Design review of a minibinder against Mini-ribonuclease 3

Target, Mini-ribonuclease 3 from Eubacteriales: MEANKINTTALAYIGDAVYEVYVRRYVLEKDSVNVNKQNKLAVKFVRAEGQALAIKKMMESLDVNEQLLVKRARNKKITSKPQNADPVTYKLATAFEALVGYLYLDGNVQRLEEVINQAIASLTRRNLMMSEKKTRNRNSVGKENFYI

Starting binder, 76 residues: DDDDDDDDDDEENEEEIIFLMLMLMVNMKILVFLFRMKAEARKNGEDTKDLDILIRAAMRNLAEIAKRLMKAIRNQ

Computed backbone of the complex, before any changes:
């Protein structure tokens, strides 16, 4: 499937929905009981700042076709964005979602999951580092992430 | 049979079923979205070949999700 022919706004719309399902699966594994905690964690991954961080970190590891898609989606003119959103952050988040939508429709499930897992890992390490700076108490919550 | 190894397998299988049901619902919404885009493109006299490719891809993904879901249900 040729990435350079496809409307990146459509791909971003699709990728937004697909990514949320994968994030919800991850969040359920981390806390299967507390709905409020699940929702707060999910928001951290799906909000524009989290997606923008993820695509920034993975850009050089993407293949040529993926990079071209991301650049095209990032450079698309914005006609509607949230009033208080940073334009650069919003464009990067849209590009991340376009990549997810493309990989889903291309049917490359292995590559899709690699990209999504890299995005989740990039934010999980950031949260751990910020928690360690603030309290130096990372063990009581992350280690109790249940396998009972 | 009340055996403690089965509890972990049941939870993973149930989570797989939930994930696949959500993916099925999302894929149906994707198909509706793509068909609406195709209808708009036809109204504007635009070529729909790329949208047809995406629709066929989403239909292929639907079949794969359904297959995985039936397997997960049989493993309960």
């Amino acid at each position: 499937m040729e990435a350079n022919k496809i409307n990146t706004t459509a791909l971003a719309y699709i990728g937004d929905a697909v990514y949320e399902v994968y994030v919800r699966r991850y969040v359920l594994e981390k806390d299967s009981v507390n709905v409020n905690k699940q929702n707060k964690l999910a928001v951290k991954f799906v909000r524009a700042e989290g997606q923008a961080l993820a695509i920034k970190k993975m850009m050089e590891s993407l293949d040529v076709n993926e990079q071209l898609l991301v650049k095209r989606a990032r450079n698309k003119k914005i006609t509607s964005k949230p009033q208080n959103a940073d334009p650069v952050t919003y464009k990067l988040a849209t590009a991340f979602e376009a990549l997810v939508g493309y990989l889903y429709l291309d049917g490359n499930v292995q590559r899709l999951e690699e990209v999504i897992n890299q995005a989740i890992a990039s934010l999980t390490r950031r949260n751990l580092m910020m928690s360690e700076k603030k309290t130096r108490n990372r063990n009581s919550v992350g280690k109790e992430n249940f396998y009972i | 049979d009340d055996d403690d190894d089965d509890d972990d397998d049941d939870e993973e299988n149930e989570e797989e079923i939930i994930f696949l049901m959500l993916m099925l619902m999302v894929n149906m919404k994707i198909l509706v979205f793509l068909f609406r885009m195709k209808a708009e493109a036809r109204k504007n006299g635009e070529d729909t070949k790329d949208l047809d490719i995406l629709i066929r891809a989403a239909m292929r993904n639907l079949a794969e999700i359904a297959k995985r879901l039936m397997k997960a249900i049989r493993n309960q």

The site was a largely helical, hydrophobic surface. The binder's first helix laid Phe19, Leu22, Met23 and Val26 around target Val21, with Ile30, Phe33 and Met37 continuing toward target Ile14 and Ala10. Its second helix met target Met1, Ile6 and Leu105. Binder Asn27 and Asn61 both hydrogen-bonded to target Tyr104.

All structures and binding effects here came from computation, not measurement. Each variant was built on the baseline, the best design up to that point, and compared with it.

1. The predicted outcome of Phe19 to Trp with Asn27 to Trp was a large loss of binding. Phe19 had rested on target Val21, Tyr22 and Arg25, and Asn27 had bonded to target Tyr104. The variant had no reliable docked structure, so crowding by the larger rings was only a possible cause.

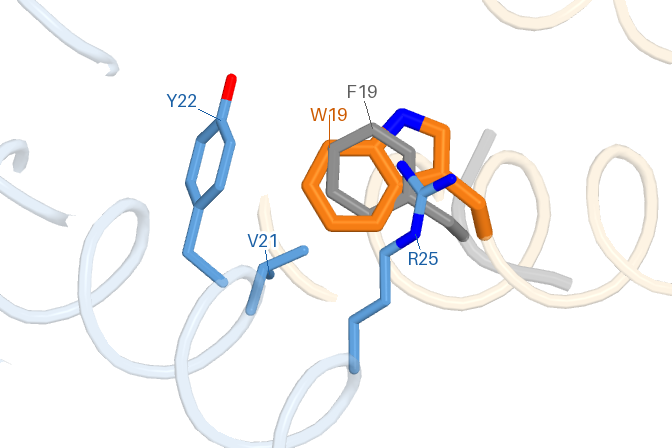
Phe19 to Trp beside target Val21, Tyr22 and Arg25, with the old side chain gray, the new one orange and target residues blue. Throughout, dashed lines are the polar contacts of just the one model drawn; the discussion ignores those that don't recur across predictions.

2. Taken together, Met37 to Phe, Leu54 to Ile and Ala57 to Ile appeared to strongly disfavor predicted binding. Phe37 moved from target Ala10 to Asn7 and Thr9. Binder positions 53 and 54 lost target Met1, and Asn61 lost its bond to the target Tyr104 backbone. The branched isoleucines, both against target Leu105, may have displaced the second helix.

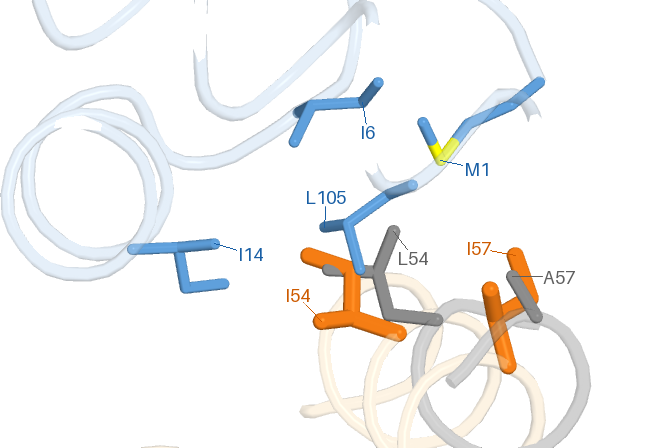
Leu54 to Ile and Ala57 to Ile near target Met1, Ile6, Ile14 and Leu105.

3. Glu15 to Asp, Phe19 to Leu and Leu22 to Gly were computed to compromise binding severely. Leu19 no longer reached target Val21 and Gly22 only grazed it, while Asp15 sat near the like-charged target Glu29. Lost hydrophobic cover and repulsion plausibly outweighed a new bond from binder Arg60 to the target Leu105 backbone.

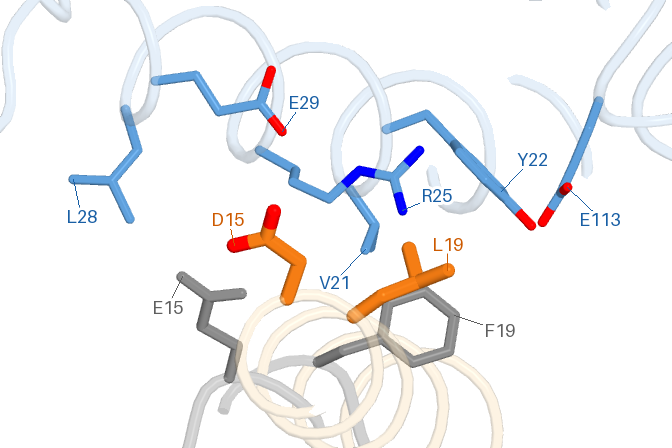
Phe19 to Leu and Glu15 to Asp near target Val21, Tyr22, Arg25, Leu28 and Glu29.

4. According to the model, Phe19 to Ile, Ile30 to Val and Asp50 to Glu greatly decreased binding. No dependable complex emerged. Asp50 had only brushed target Lys5, so suspicion fell on the smaller side chains at 19 and 30, where Ile30 had covered target Ile14 and Tyr104.

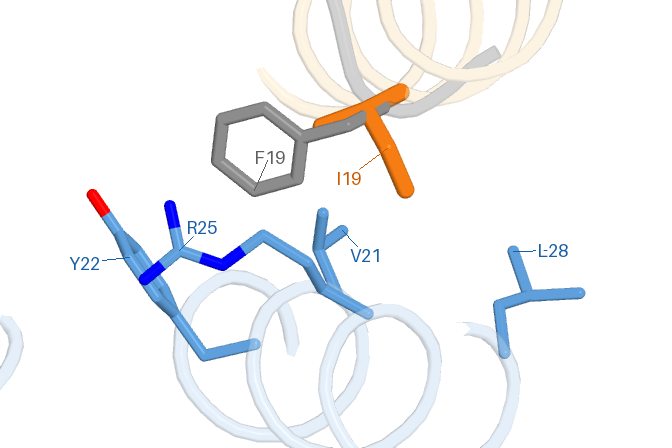
Phe19 to Ile near target Val21, Tyr22, Arg25 and Leu28.

5. Once Ala57 to Ile and Ala58 to Val were in the sequence, predicted affinity was much lower. Neither gained a partner beyond target Leu105, and binder Asn61 lost both its bond and its packing with target Tyr104. As in variant 2, added bulk here seemed to disturb the second helix.

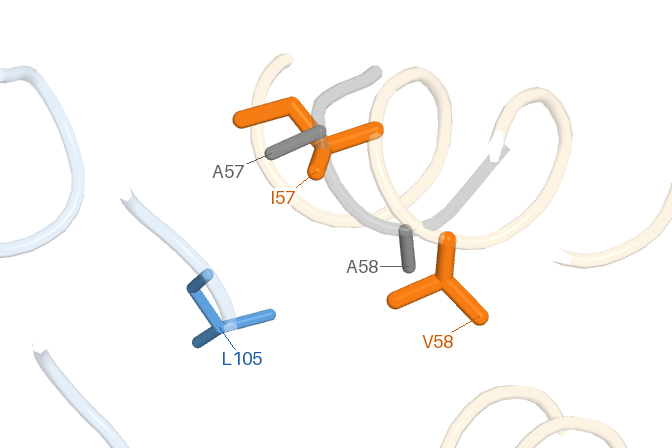
Ala57 to Ile and Ala58 to Val beside target Leu105.

6. In predicted binding, Glu11 to Arg with Ala57 to Gly made the binder superior to the baseline. Position 11, previously without a stable partner, bonded to the target Glu29 backbone. Gly57 made only slight contact with target Leu105, and binder Arg60 gained a bond to the target Asp106 backbone. Removing the methyl group may have let the helix settle closer. This variant became the baseline.

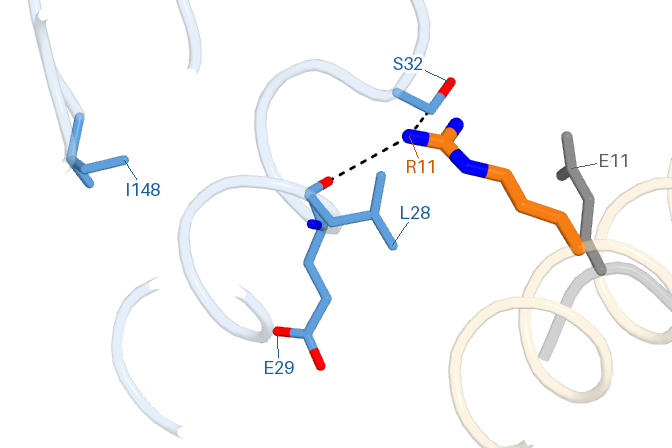
Glu11 to Arg near target Leu28, Glu29 and Ser32.

7. The computed outcome of Phe33 to Val, Leu54 to Ile and Arg60 to Val was a steep loss of binding. Phe33 had spanned target Ala10, Tyr13 and Ile14, whereas Val33 reached only Tyr13. Val60 could not replace arginine's bonds to the target Leu105 and Asp106 backbone. Ile54 kept its partners, making the other two mutations likelier causes.

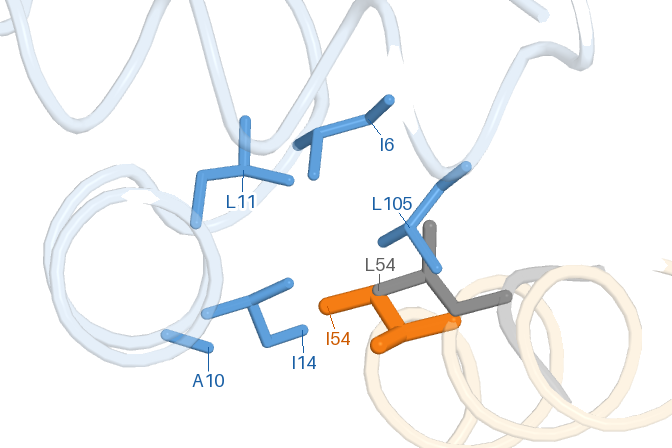
Leu54 to Ile near target Ile6, Ala10, Leu11, Ile14 and Leu105.

8. As a pair, Asn27 to Val and Arg60 to Met appeared to weigh heavily against predicted binding. Both replaced polar groups with nonpolar ones, removing the bonds to target Tyr104, Leu105 and Asp106 with little packing in return. Binder Phe33 also slipped off target Ile14.

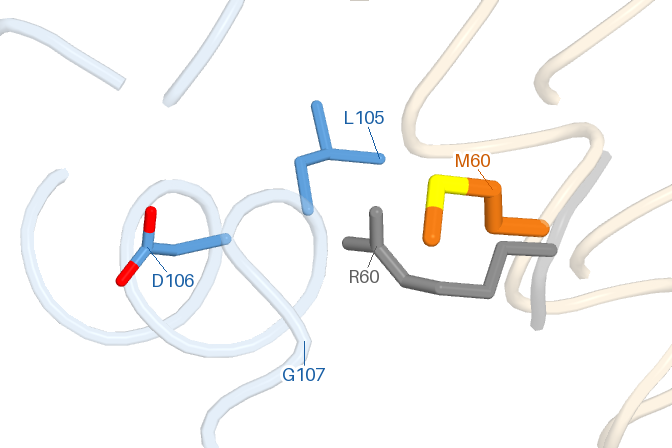
Arg60 to Met near target Leu105, Asp106 and Gly107.

9. Ile30 to Val, Met37 to Tyr and Arg60 to Met were predicted to compromise binding. The shorter Val30 kept target Ile14 but lost Tyr104, and Met60 again lacked arginine's backbone bonds. Tyr37 added a hydrogen bond to target Asn7, apparently too little to compensate.

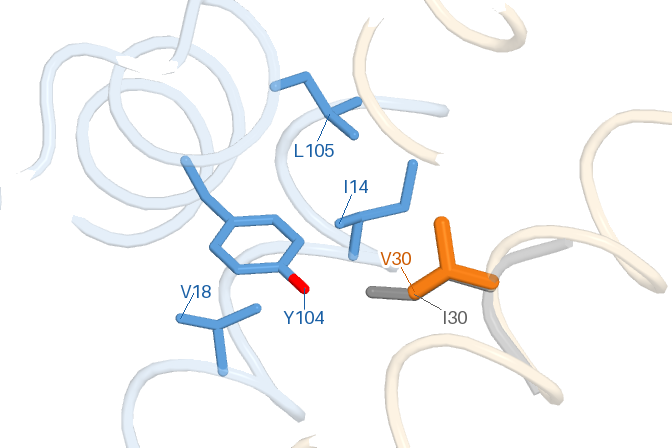
Ile30 to Val near target Ile14, Val18, Tyr104 and Leu105.

10. According to the model, Glu15 to Ile, Leu54 to Ala and Glu64 to Tyr increased binding. Ile15 removed a like-charge pairing with target Glu29 and packed against that residue and Leu28. Tyr64 reached target Val109, where glutamate had held no partner. Ala54 kept target Ile6 but gave up Leu105. Relieved repulsion and wider packing were plausible reasons, though no mutation was isolated. This variant became the baseline.

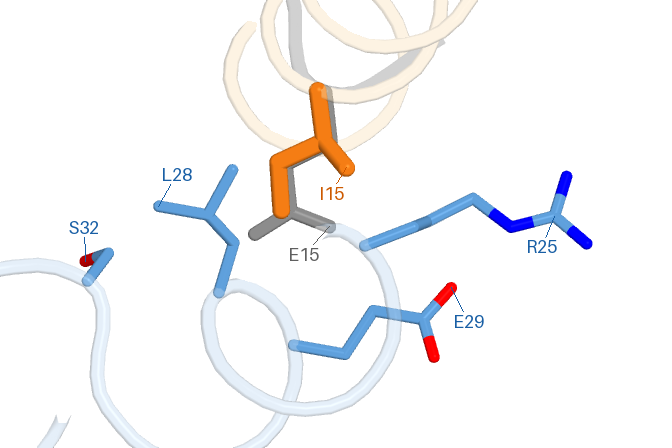
Glu15 to Ile near target Arg25, Leu28, Glu29 and Ser32.

11. With Met37 to Leu and Ala54 to Ser in place, expected affinity was essentially unchanged. Contacts with target Ala10 and Ile6, respectively, became marginal, suggesting that neither contributed much. The baseline stayed.

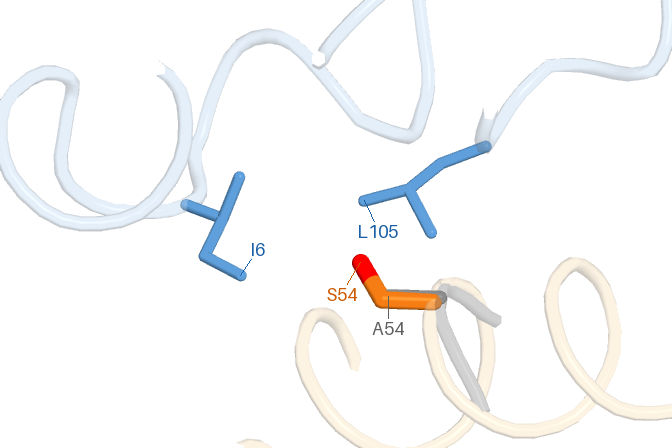
Ala54 to Ser near target Ile6 and Leu105.

12. In modelled binding, Leu22 to Tyr, Asn27 to Asp and Arg68 to His left the binder on par with the baseline. Tyr22 still covered target Val21, and Asp27, similar in shape to asparagine, kept the bond to target Tyr104. His68 removed a like-charge approach to target Arg25 without net benefit. The mutations were not kept.

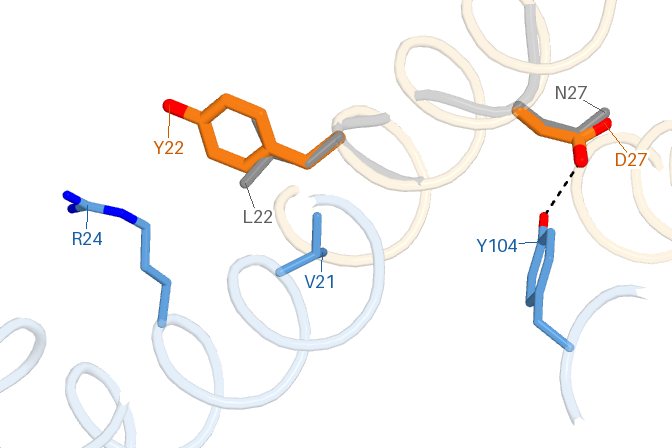
Leu22 to Tyr and Asn27 to Asp near target Val21, Arg24 and Tyr104.

13. The predicted outcome of Met37 to Gln with Ala58 to Asp was no real change in binding. Gln37 let go of target Ala10, while Asp58 gained a hydrogen bond to target Tyr104. The effects may have cancelled or both been small, and the baseline stood.

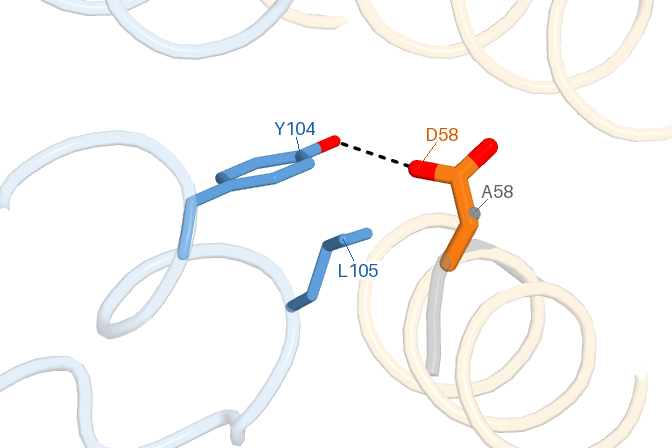
Ala58 to Asp near target Tyr104 and Leu105.

14. Together, Val26 to Ile, Ile30 to Gln and Asn61 to Ser appeared to sharply disfavor predicted binding. No trustworthy pose remained to inspect. The mutations enlarged a residue facing target Ala17 and Val21, put a polar group opposite target Ile14, and shortened a partner of target Tyr104. Any could have been responsible.

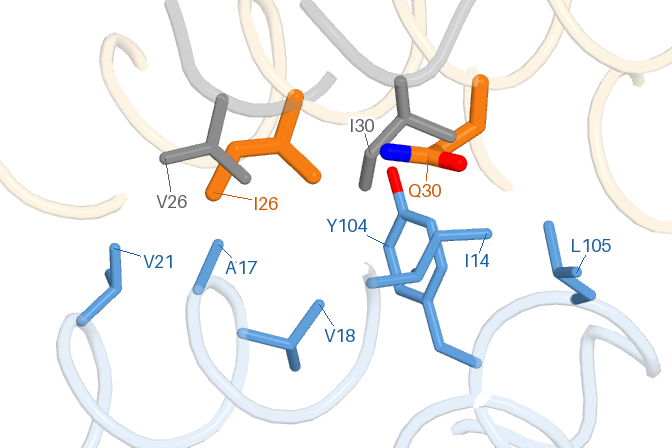
Ile30 to Gln and Val26 to Ile near target Ile14, Ala17, Val18, Val21 and Tyr104.

15. Arg11 to Glu with Leu22 to Met was computed to be roughly neutral. Glu11 traded backbone bonds to target Leu28 and Glu29 for a bond to Ser32. Met22 kept target Val21 and added Arg24, while binder Arg60 lost target Asp106. Arg11 therefore seemed replaceable in this setting, although the baseline retained it.

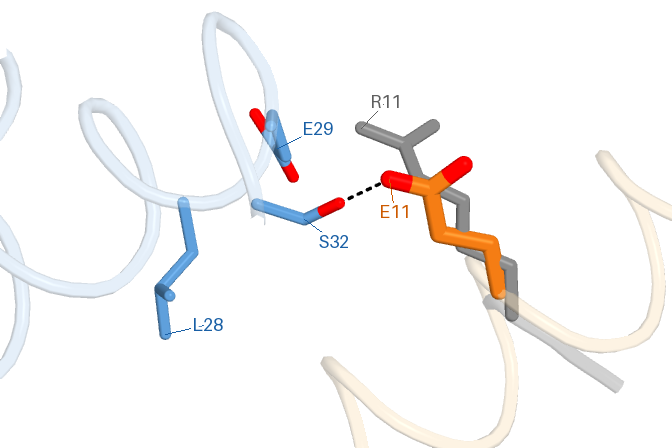
Arg11 to Glu near target Leu28, Glu29 and Ser32.

16. According to the model, Glu16 to Ser, Phe33 to Gln and Ile53 to Val decreased binding substantially. Ser16 gave up only a faint contact with target Arg25, and Val53 gained target Met1. Gln33 lost all of the ring's packing on target Ala10, Tyr13 and Ile14, the likeliest cause.

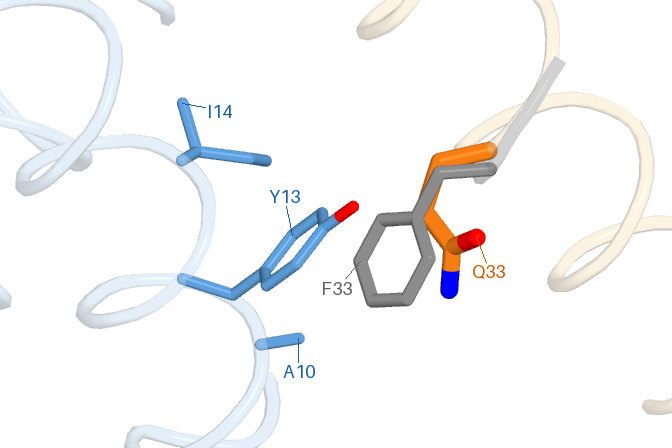
Phe33 to Gln near target Ala10, Tyr13 and Ile14.

The best design was variant 10, carrying Arg11, Ile15, Ala54, Gly57 and Tyr64. Its predicted binding was far better than the starting binder's, and its interface was confidently modelled.

Final binder: DDDDDDDDDDRENEIEIIFLMLMLMVNMKILVFLFRMKAEARKNGEDTKDLDIAIRGAMRNLAYIAKRLMKAIRNQ

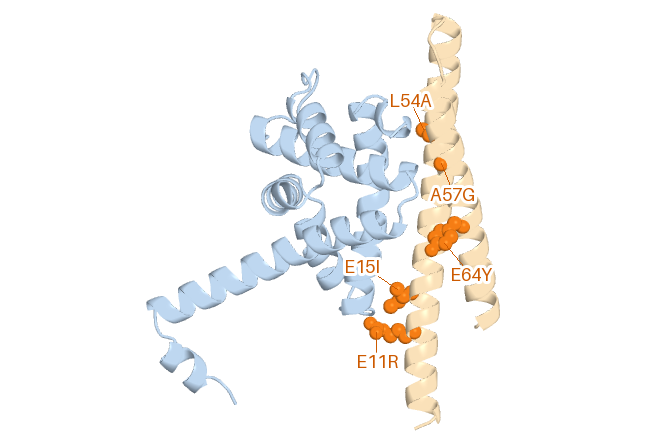
The final complex, with the target pale blue, the binder pale orange and side chains that differ from the start as orange spheres.

The predictions favored a hydrophobic first helix, with binder Phe19 over target Val21, Tyr22 and Arg25, Ile30 over target Ile14 and Tyr104, and Phe33 over target Ala10, Tyr13 and Ile14. Every variant that altered one of these three fared worse, though always alongside other mutations. Binder position 22 accepted Leu, Met or Tyr against target Val21.

Around target Tyr104 to Asp106, the predictions favored hydrogen-bonding side chains on the binder: Asn or Asp at 27, Arg at 60 and Asn at 61. They also favored small residues at binder positions 54 and 57, and nonpolar packing from Ile15 and Tyr64 at the edges. Positions 11 and 37 allowed some variation. The changes to avoid, on this computed evidence, were branched bulk at 57, nonpolar replacements at 27 or 60, glycine at 22 and an acidic residue at 15 beside target Glu29.